User: A glutamate on a helix of my target, the Hyphomicrobiales cell filamentation protein Fic, sits beside a largely nonpolar patch. What does that site want from an 89-residue minibinder?

Target: MSDERHSQADPVELIRDPEKKARREAENGVRQFNSALQIIRDHIPNHDGAFRLRQAAILKLHREALDGIHPLAGTYRNSRVFIGKSNHLPPSFLEVPDHVADVCDYVNRNWNEKNAVHLAAYVLWRLNWIHPFADGNGRTARIVSYVILNIKLNSLLPGAPTIPDQIAADKAPYYSALEKADEAWRFEKVDLSAMEAMLERMLAEQLLRATEEAAI

Starting binder: SKITFIELAKKILKLLKYKLKVPLKEADDMIAEAEKEYKETGSEDVKELVKELKQKFKDIKEFFENTKPLVKKVLKMFKEDEKERKGNN

In silico complex, binder last:
């Protein structure tokens, strides 16, 4: 867990005690998930495609994950960042707002042309590729992707573990899928086939567990 | 062994059809019996049982009514994605 892909930025953290930090992160995780559920509830049913992904929603979900943990909770990074165990170098912090706007534009422009798994995979990949925050990029990318998936499927998805939880429990296929998408992007091609396959498997598993756990 | 996402979605649809049909009939009977007992006894414990049964039944019914169309939509999406992968050489 601690040796996986982590953002490397300025080392200033608001909580130095590892146990206190972990407790706050768990509390924040619950708040972030509940806020994501509320965004979903506010936008389903989405019959006319009225939903728009906005930077404000991404920043809000990030703030909830990092509130009281990092001074830049809810704010894009203001420095260079490196991704551990990856050869990808994220863009300059000066370019981050434009890149995140491009993610929102892609989702909104393709809302009616691409299916739910494609849009969720795109957000998940691009937010990691941009790495817009000093910390909390993985958590934020996963929950924003989950919000998109739910709204595009026009449903509050039942079942546990959720896709974000499944990714957090076994990150190897996720990192492999990110690497494949990053490699294709070096040639200006969007290739989300591995990420989409992973998300499809996790979606099916979440729904199967929900159905198996339903009483009676 | 390999289980495709399509096979898993079909398995989910079979489970939903079975669980929905059987539990609804039995739940109706259980609620009716509990309501009759409450009317006969006035027991606060039976009153709470009736409330819990009604809420659980409502939750289960809503789950199945919402989940079946979702799984059908997901199955259609998986089939379309599989065709595109094969059709794109």
């Amino acid at each position: 867990m601690s040796d996986e892909r982590h953002s490397q930025a300025d080392p200033v953290e608001l909580i130095r005690d590892p146990e206190k930090k972990a407790r706050r992160e768990a509390e924040n995780g619950v708040r972030q998930f509940n806020s994501a559920l509320q965004i979903i509830r506010d936008h389903i049913p989405n019959h006319d495609g009225a939903f728009r992904l906005r930077q404000a929603a991404i920043l809000k979900l990030h703030r909830e994950a990092l509130d009281g943990i990092h001074p830049l909770a809810g704010t894009y990074r203001n420095s260079r960042v490196f991704i551990g165990k990856s050869n990808h170098l994220p863009p300059s912090f000066l370019e981050v707002p434009d890149h995140v706007a491009d993610v929102c534009d892609y989702v909104n422009r393709n809302w009616n042309e691409k299916n739910a798994v494609h849009l969720a995979a795109y957000v998940l990949w691009r937010l990691n590729w941009i790495h817009p925050f000093a910390d909390g990029n993985g958590r934020t990318a996963r929950i924003v992707s989950y919000v998109i998936l739910n709204i595009k499927l026009n449903s509050l998805l039942p079942g546990a573990p959720t896709i974000p939880d499944q990714i957090a429990a076994d990150k190897a296929p996720y990192y492999s899928a990110l690497e494949k998408a990053d490699e294709a992007w070096r040639f200006e091609k969007v290739d989300l086939s591995a990420m989409e396959a992973m998300l499809e498997r996790m979606l099916a598993e979440q729904l199967l567990r929900a159905t198996e756990e339903a009483a009676i | 062994s390999k289980i495709t996402f399509i096979e898993l979605a079909k398995k989910i649809l079979k489970l939903l059809k079975y669980k929905l049909k059987v539990p609804l009939k039995e739940a109706d009977d259980m609620i009716a019996e509990a309501e009759k007992e409450y009317k006969e006894t006035g027991s606060e414990d039976v009153k709470e049982l009736v409330k819990e049964l009604k809420q659980k039944f409502k939750d289960i019914k809503e789950f199945f009514e919402n989940t079946k169309p979702l799984v059908k939509k997901v199955l259609k999406m998986f089939k379309e994605d599989e065709k595109e992968r094969k059709g794109n050489n």

Reply: That glutamate is the target's E200, and two binder helices lie across the patch next to it. All structures and binding effects discussed here are computed predictions, not measurements.

User: Weaker or stronger: the binder with D81N?

Reply: Stronger, by prediction. On the binder's second helix, D81 hydrogen-bonds to target N115 but puts a negative charge near E200. Neutral asparagine hydrogen-bonds to both, probably trading repulsion for attraction. This mutant becomes the parent sequence, the baseline for further substitutions.

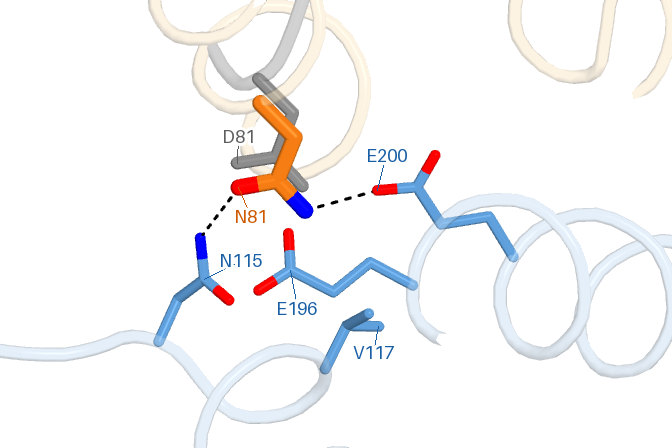
D81N, with the old side chain gray, the new one orange, and target residues including N115 and E200 blue. These views use one predicted model apiece and draw its polar contacts as dashes; the text follows the consensus of the predictions, so the two can differ.

User: Is E84Q an upgrade over the parent sequence?

Reply: No, it's a predicted sideways move. Neither side chain at this second-helix position keeps contact with the target, so E84 stays.

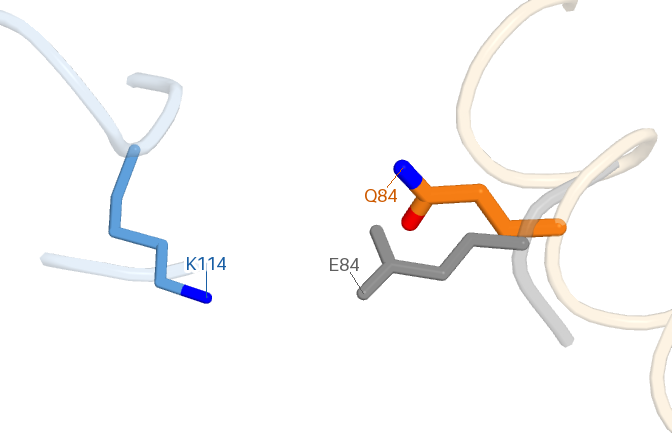
E84Q with target K114.

User: Characterise the binding outcome of M77D.

Reply: Unchanged binding is predicted. The second-helix methionine rests against target N115, A116, V117 and L153, while aspartate reaches only N115. New contacts elsewhere, including binder L20 with target A214, may compensate. M77 stays.

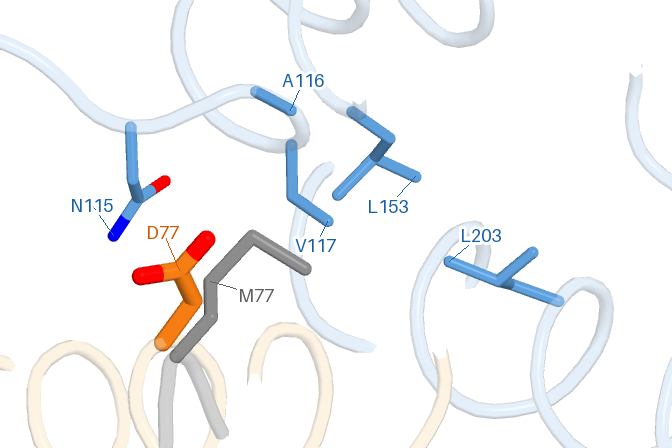
M77D with target N115, A116, V117 and L153.

User: Is binding better after N81Y, or not?

Reply: It's predicted to be far worse. The mutant cannot be placed reliably on the target, so its contacts are unknown. Tyrosine may be too bulky for the spot where asparagine bridges target N115 and E200. N81 stays.

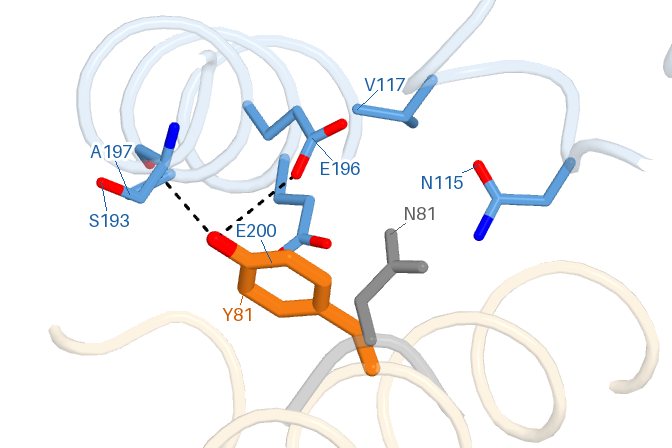
N81Y with target N115, E196 and E200.

User: Does K73Q make the binder weaker or stronger?

Reply: Neither, as modelled. Both side chains hydrogen-bond from the second helix to the backbone of target L153, suggesting the charge is dispensable. Glutamine also leans against L153 without evident benefit, and K73 remains.

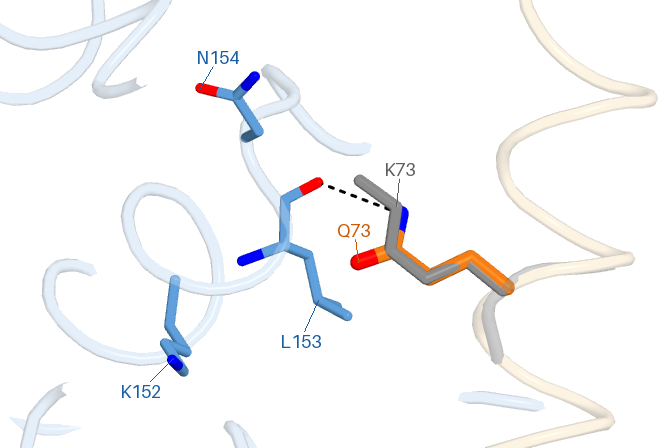
K73Q with target K152, L153 and N154.

User: Would K19R be an upgrade?

Reply: No, computed binding holds level. Lysine and arginine, both long and positive, lie against target A215 from the first helix. The parent sequence keeps K19.

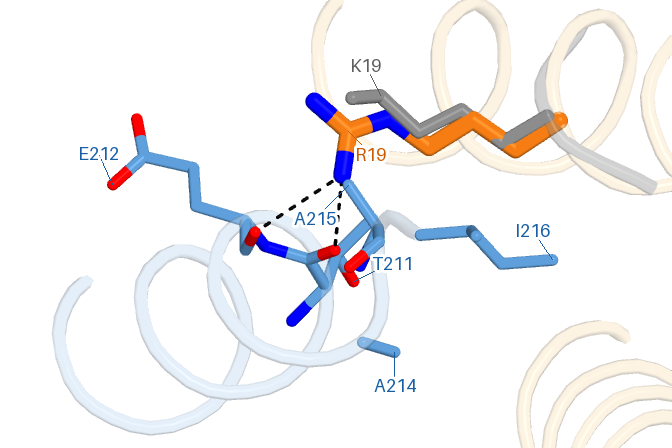
K19R with target T211, E212 and A215.

User: How does I12V affect binding?

Reply: Predicted binding is about the same. The smaller valine, on the first helix, loses target T211 but still meets L207 and L208, while binder K19 gains a hydrogen bond to the target's E212 backbone. I12 stays.

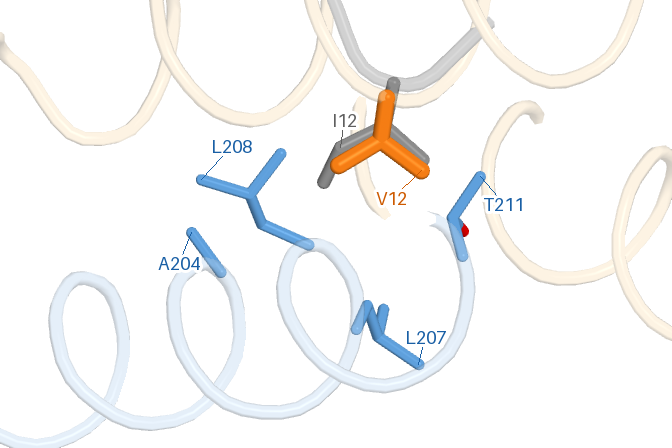
I12V with target L207, L208 and T211.

User: Is binding better with F63K?

Reply: No, it's predicted to be worse. The second-helix phenylalanine covers target P158, A210, T211 and A214, whereas lysine only grazes A214. A flexible, charged chain probably replaces a ring poorly on this mostly nonpolar surface. F63 stays.

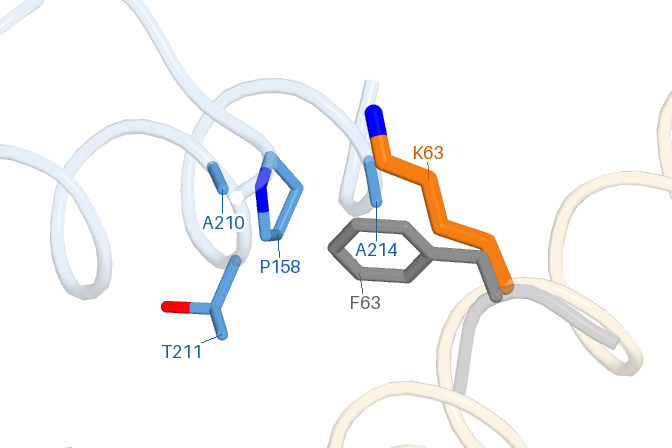
F63K with target P158, A210, T211 and A214.

User: Weaker or stronger with I60F?

Reply: Stronger, as modelled. In the parent sequence, I60 on the second helix has no lasting target contact. Phenylalanine reaches target loop residues A215 and I216, and binder K19 exchanges its A215 contact for hydrogen bonds to the backbone of target E212 and A214. Both effects may help, and I60F is carried forward.

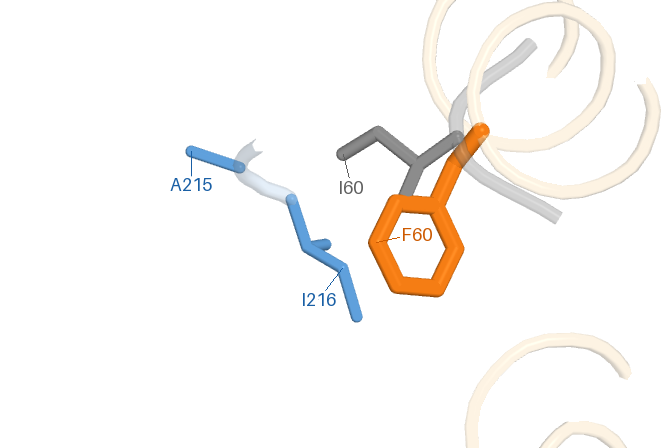
I60F with target A215 and I216.

User: Is F5A an upgrade over that parent sequence?

Reply: Yes, a predicted upgrade. The first-helix ring lies against target A197, E200 and R201, while alanine touches only E200. Lost contacts don't explain a gain, though a large hydrophobic group may suit those charged neighbours poorly. F5A is kept.

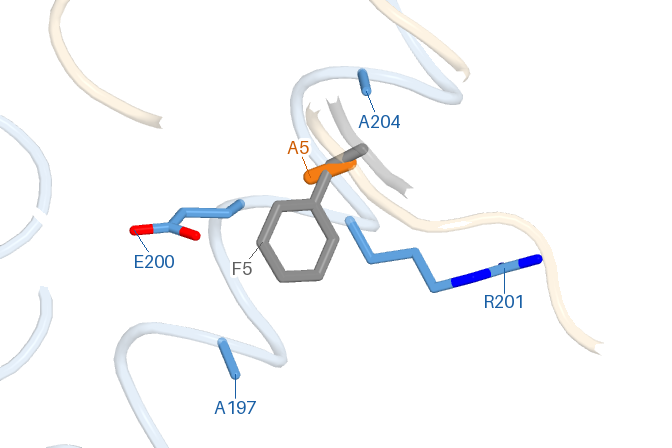
F5A with target A197, E200 and R201.

User: Characterise the outcome of F57R.

Reply: Improved binding is predicted. Phenylalanine on the second helix sits against target I216, which arginine only brushes, and binder A27 now meets I216 instead. The cause is unclear, although a polar side chain may suit this edge of the interface. F57R joins the parent sequence.

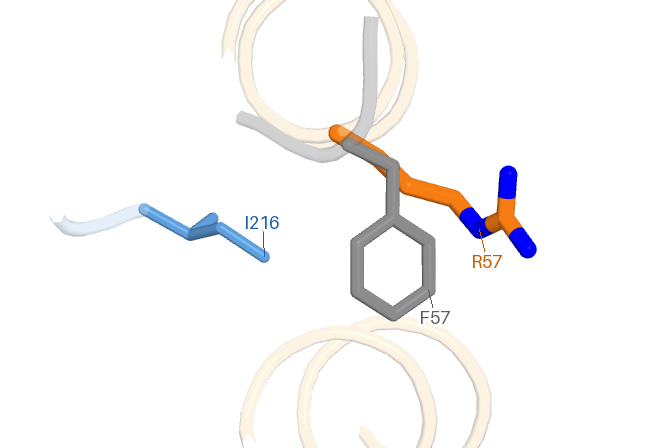
F57R with target I216.

User: Is binding better after E80K, or not?

Reply: Not better; essentially unchanged in the prediction. Neither charge at this second-helix position engages the target steadily, and a new contact between binder P23 and target I216 brings no clear gain. E80 stays.

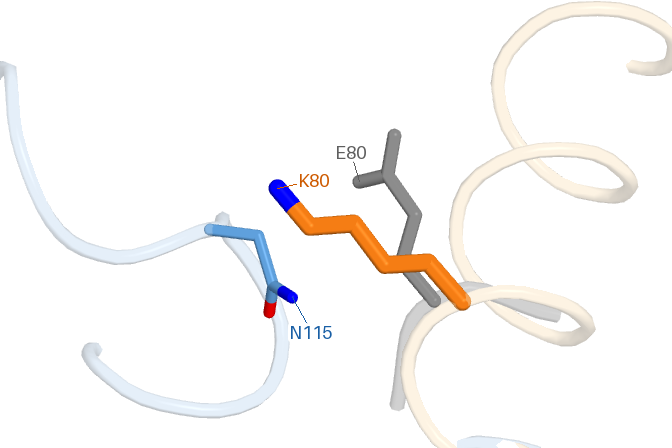
E80K with target N115.

User: Is the L16I mutant weaker or stronger?

Reply: Stronger, by computation. Isoleucine on the first helix touches target T211 less than leucine does. Meanwhile, binder F64 replaces F63 against T211, and binder L15 reaches target E212. The benefit may come from neighbours settling around the differently branched side chain. L16I is carried forward.

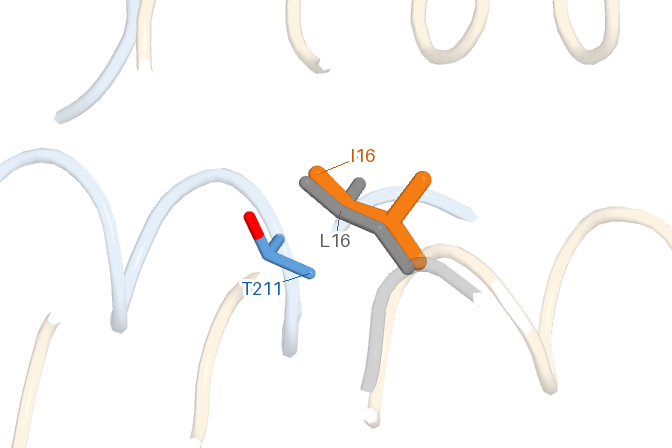
L16I with target T211.

User: Does L70F upgrade the parent sequence?

Reply: No, the prediction is a sideways move. The second-helix leucine meets target S155 and L157, and phenylalanine adds L153 and L207. However, binder V74 loses target L153 and L203, and binder F63 loses A210, so the changes plausibly cancel. L70 stays.

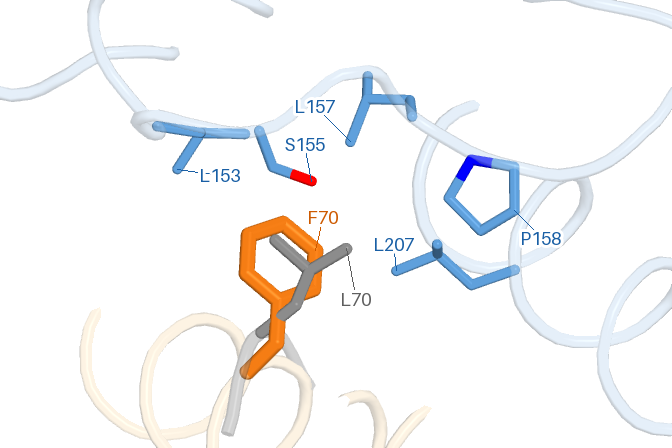
L70F with target L153, S155, L157 and L207.

User: What is the binding outcome of L15A?

Reply: Impaired binding is expected. The first-helix leucine lies against target T211 and E212, while alanine scarcely reaches T211. A lone methyl group probably leaves too much of this surface uncovered. L15 stays.

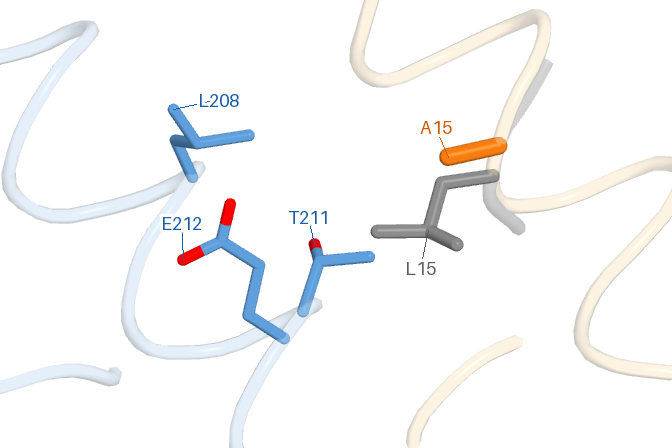
L15A with target L208, T211 and E212.

User: Does F60Y bind better, or not?

Reply: Not better; about the same, as modelled. Both rings contact target A214, A215 and I216, suggesting that the aromatic surface matters and the hydroxyl adds little. F60 stays.

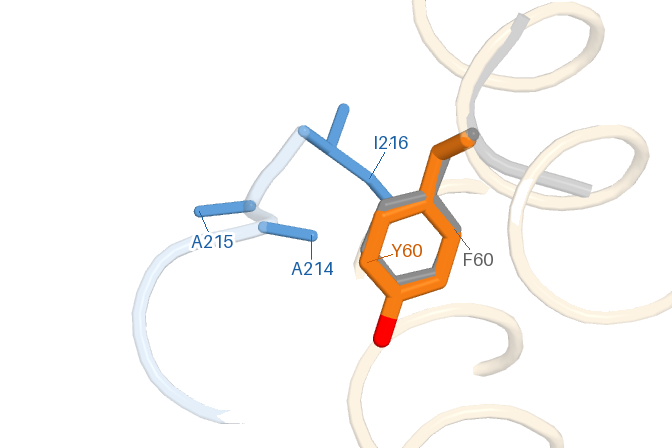
F60Y with target A214, A215 and I216.

User: Weaker or stronger: the binder with R57K?

Reply: Neither, by prediction. Both positive side chains just skim target I216, so nothing specific to arginine seems necessary. R57 remains.

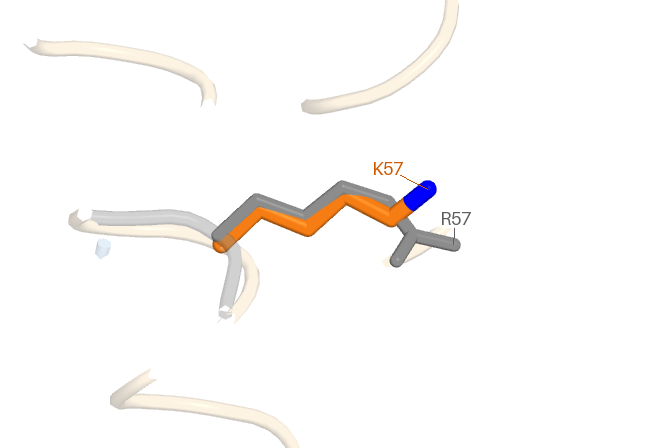
R57K, with no target residue near enough to draw.

User: Is K56R an upgrade?

Reply: No, predicted binding stays level. This second-helix substitution preserves both the charge and a glancing contact with target I216. K56 stays.

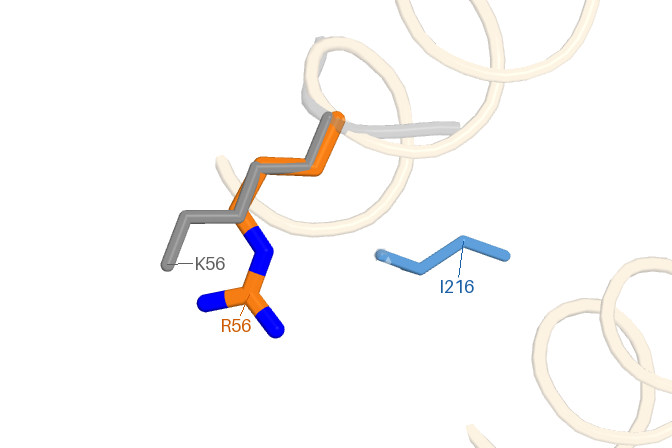
K56R with target I216.

User: Which design ranks best overall, and what does this target want?

Reply: The F5A/L16I/F57R/I60F/D81N mutant ranks best, with a confidently modelled interface and far better predicted binding than the start.

Its sequence: SKITAIELAKKILKLIKYKLKVPLKEADDMIAEAEKEYKETGSEDVKELVKELKQKRKDFKEFFENTKPLVKKVLKMFKENEKERKGNN

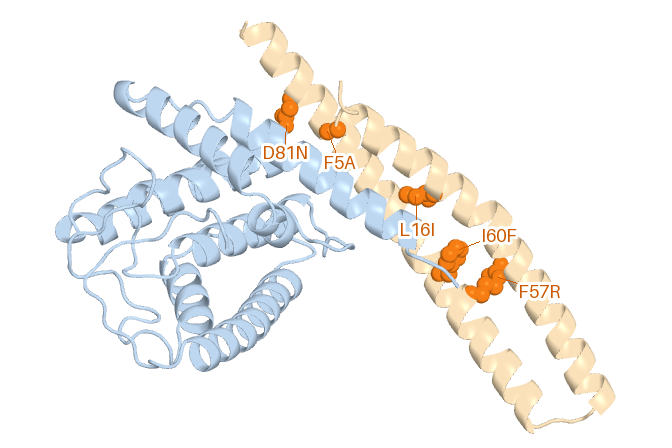
The whole final complex, with the target pale blue, the binder pale orange, and side chains that differ from the start as orange spheres.

The predictions favor a hydrophobic binder face along the target's helix and the loop that follows it. Binder L8, I12, V74 and F78 cover the stretch from target L203 to L208, though only I12 is varied among them. Further along, they favor leucine at binder position 15, isoleucine at 16, and aromatic rings at 60 and 63, with K19 hydrogen-bonding to the target's backbone.

Around target E200, they favor a small residue at binder position 5 and a compact, neutral hydrogen-bonding one at 81, alongside the salt bridge from binder R85. Binder position 57 suits arginine or lysine, while 70, 73 and 77 tolerate the substitutions tried despite touching the target.

The predictions argue against an acid or a bulky ring at binder position 81, phenylalanine at 5 or 57, lysine at 63, and shrinking 15 to alanine.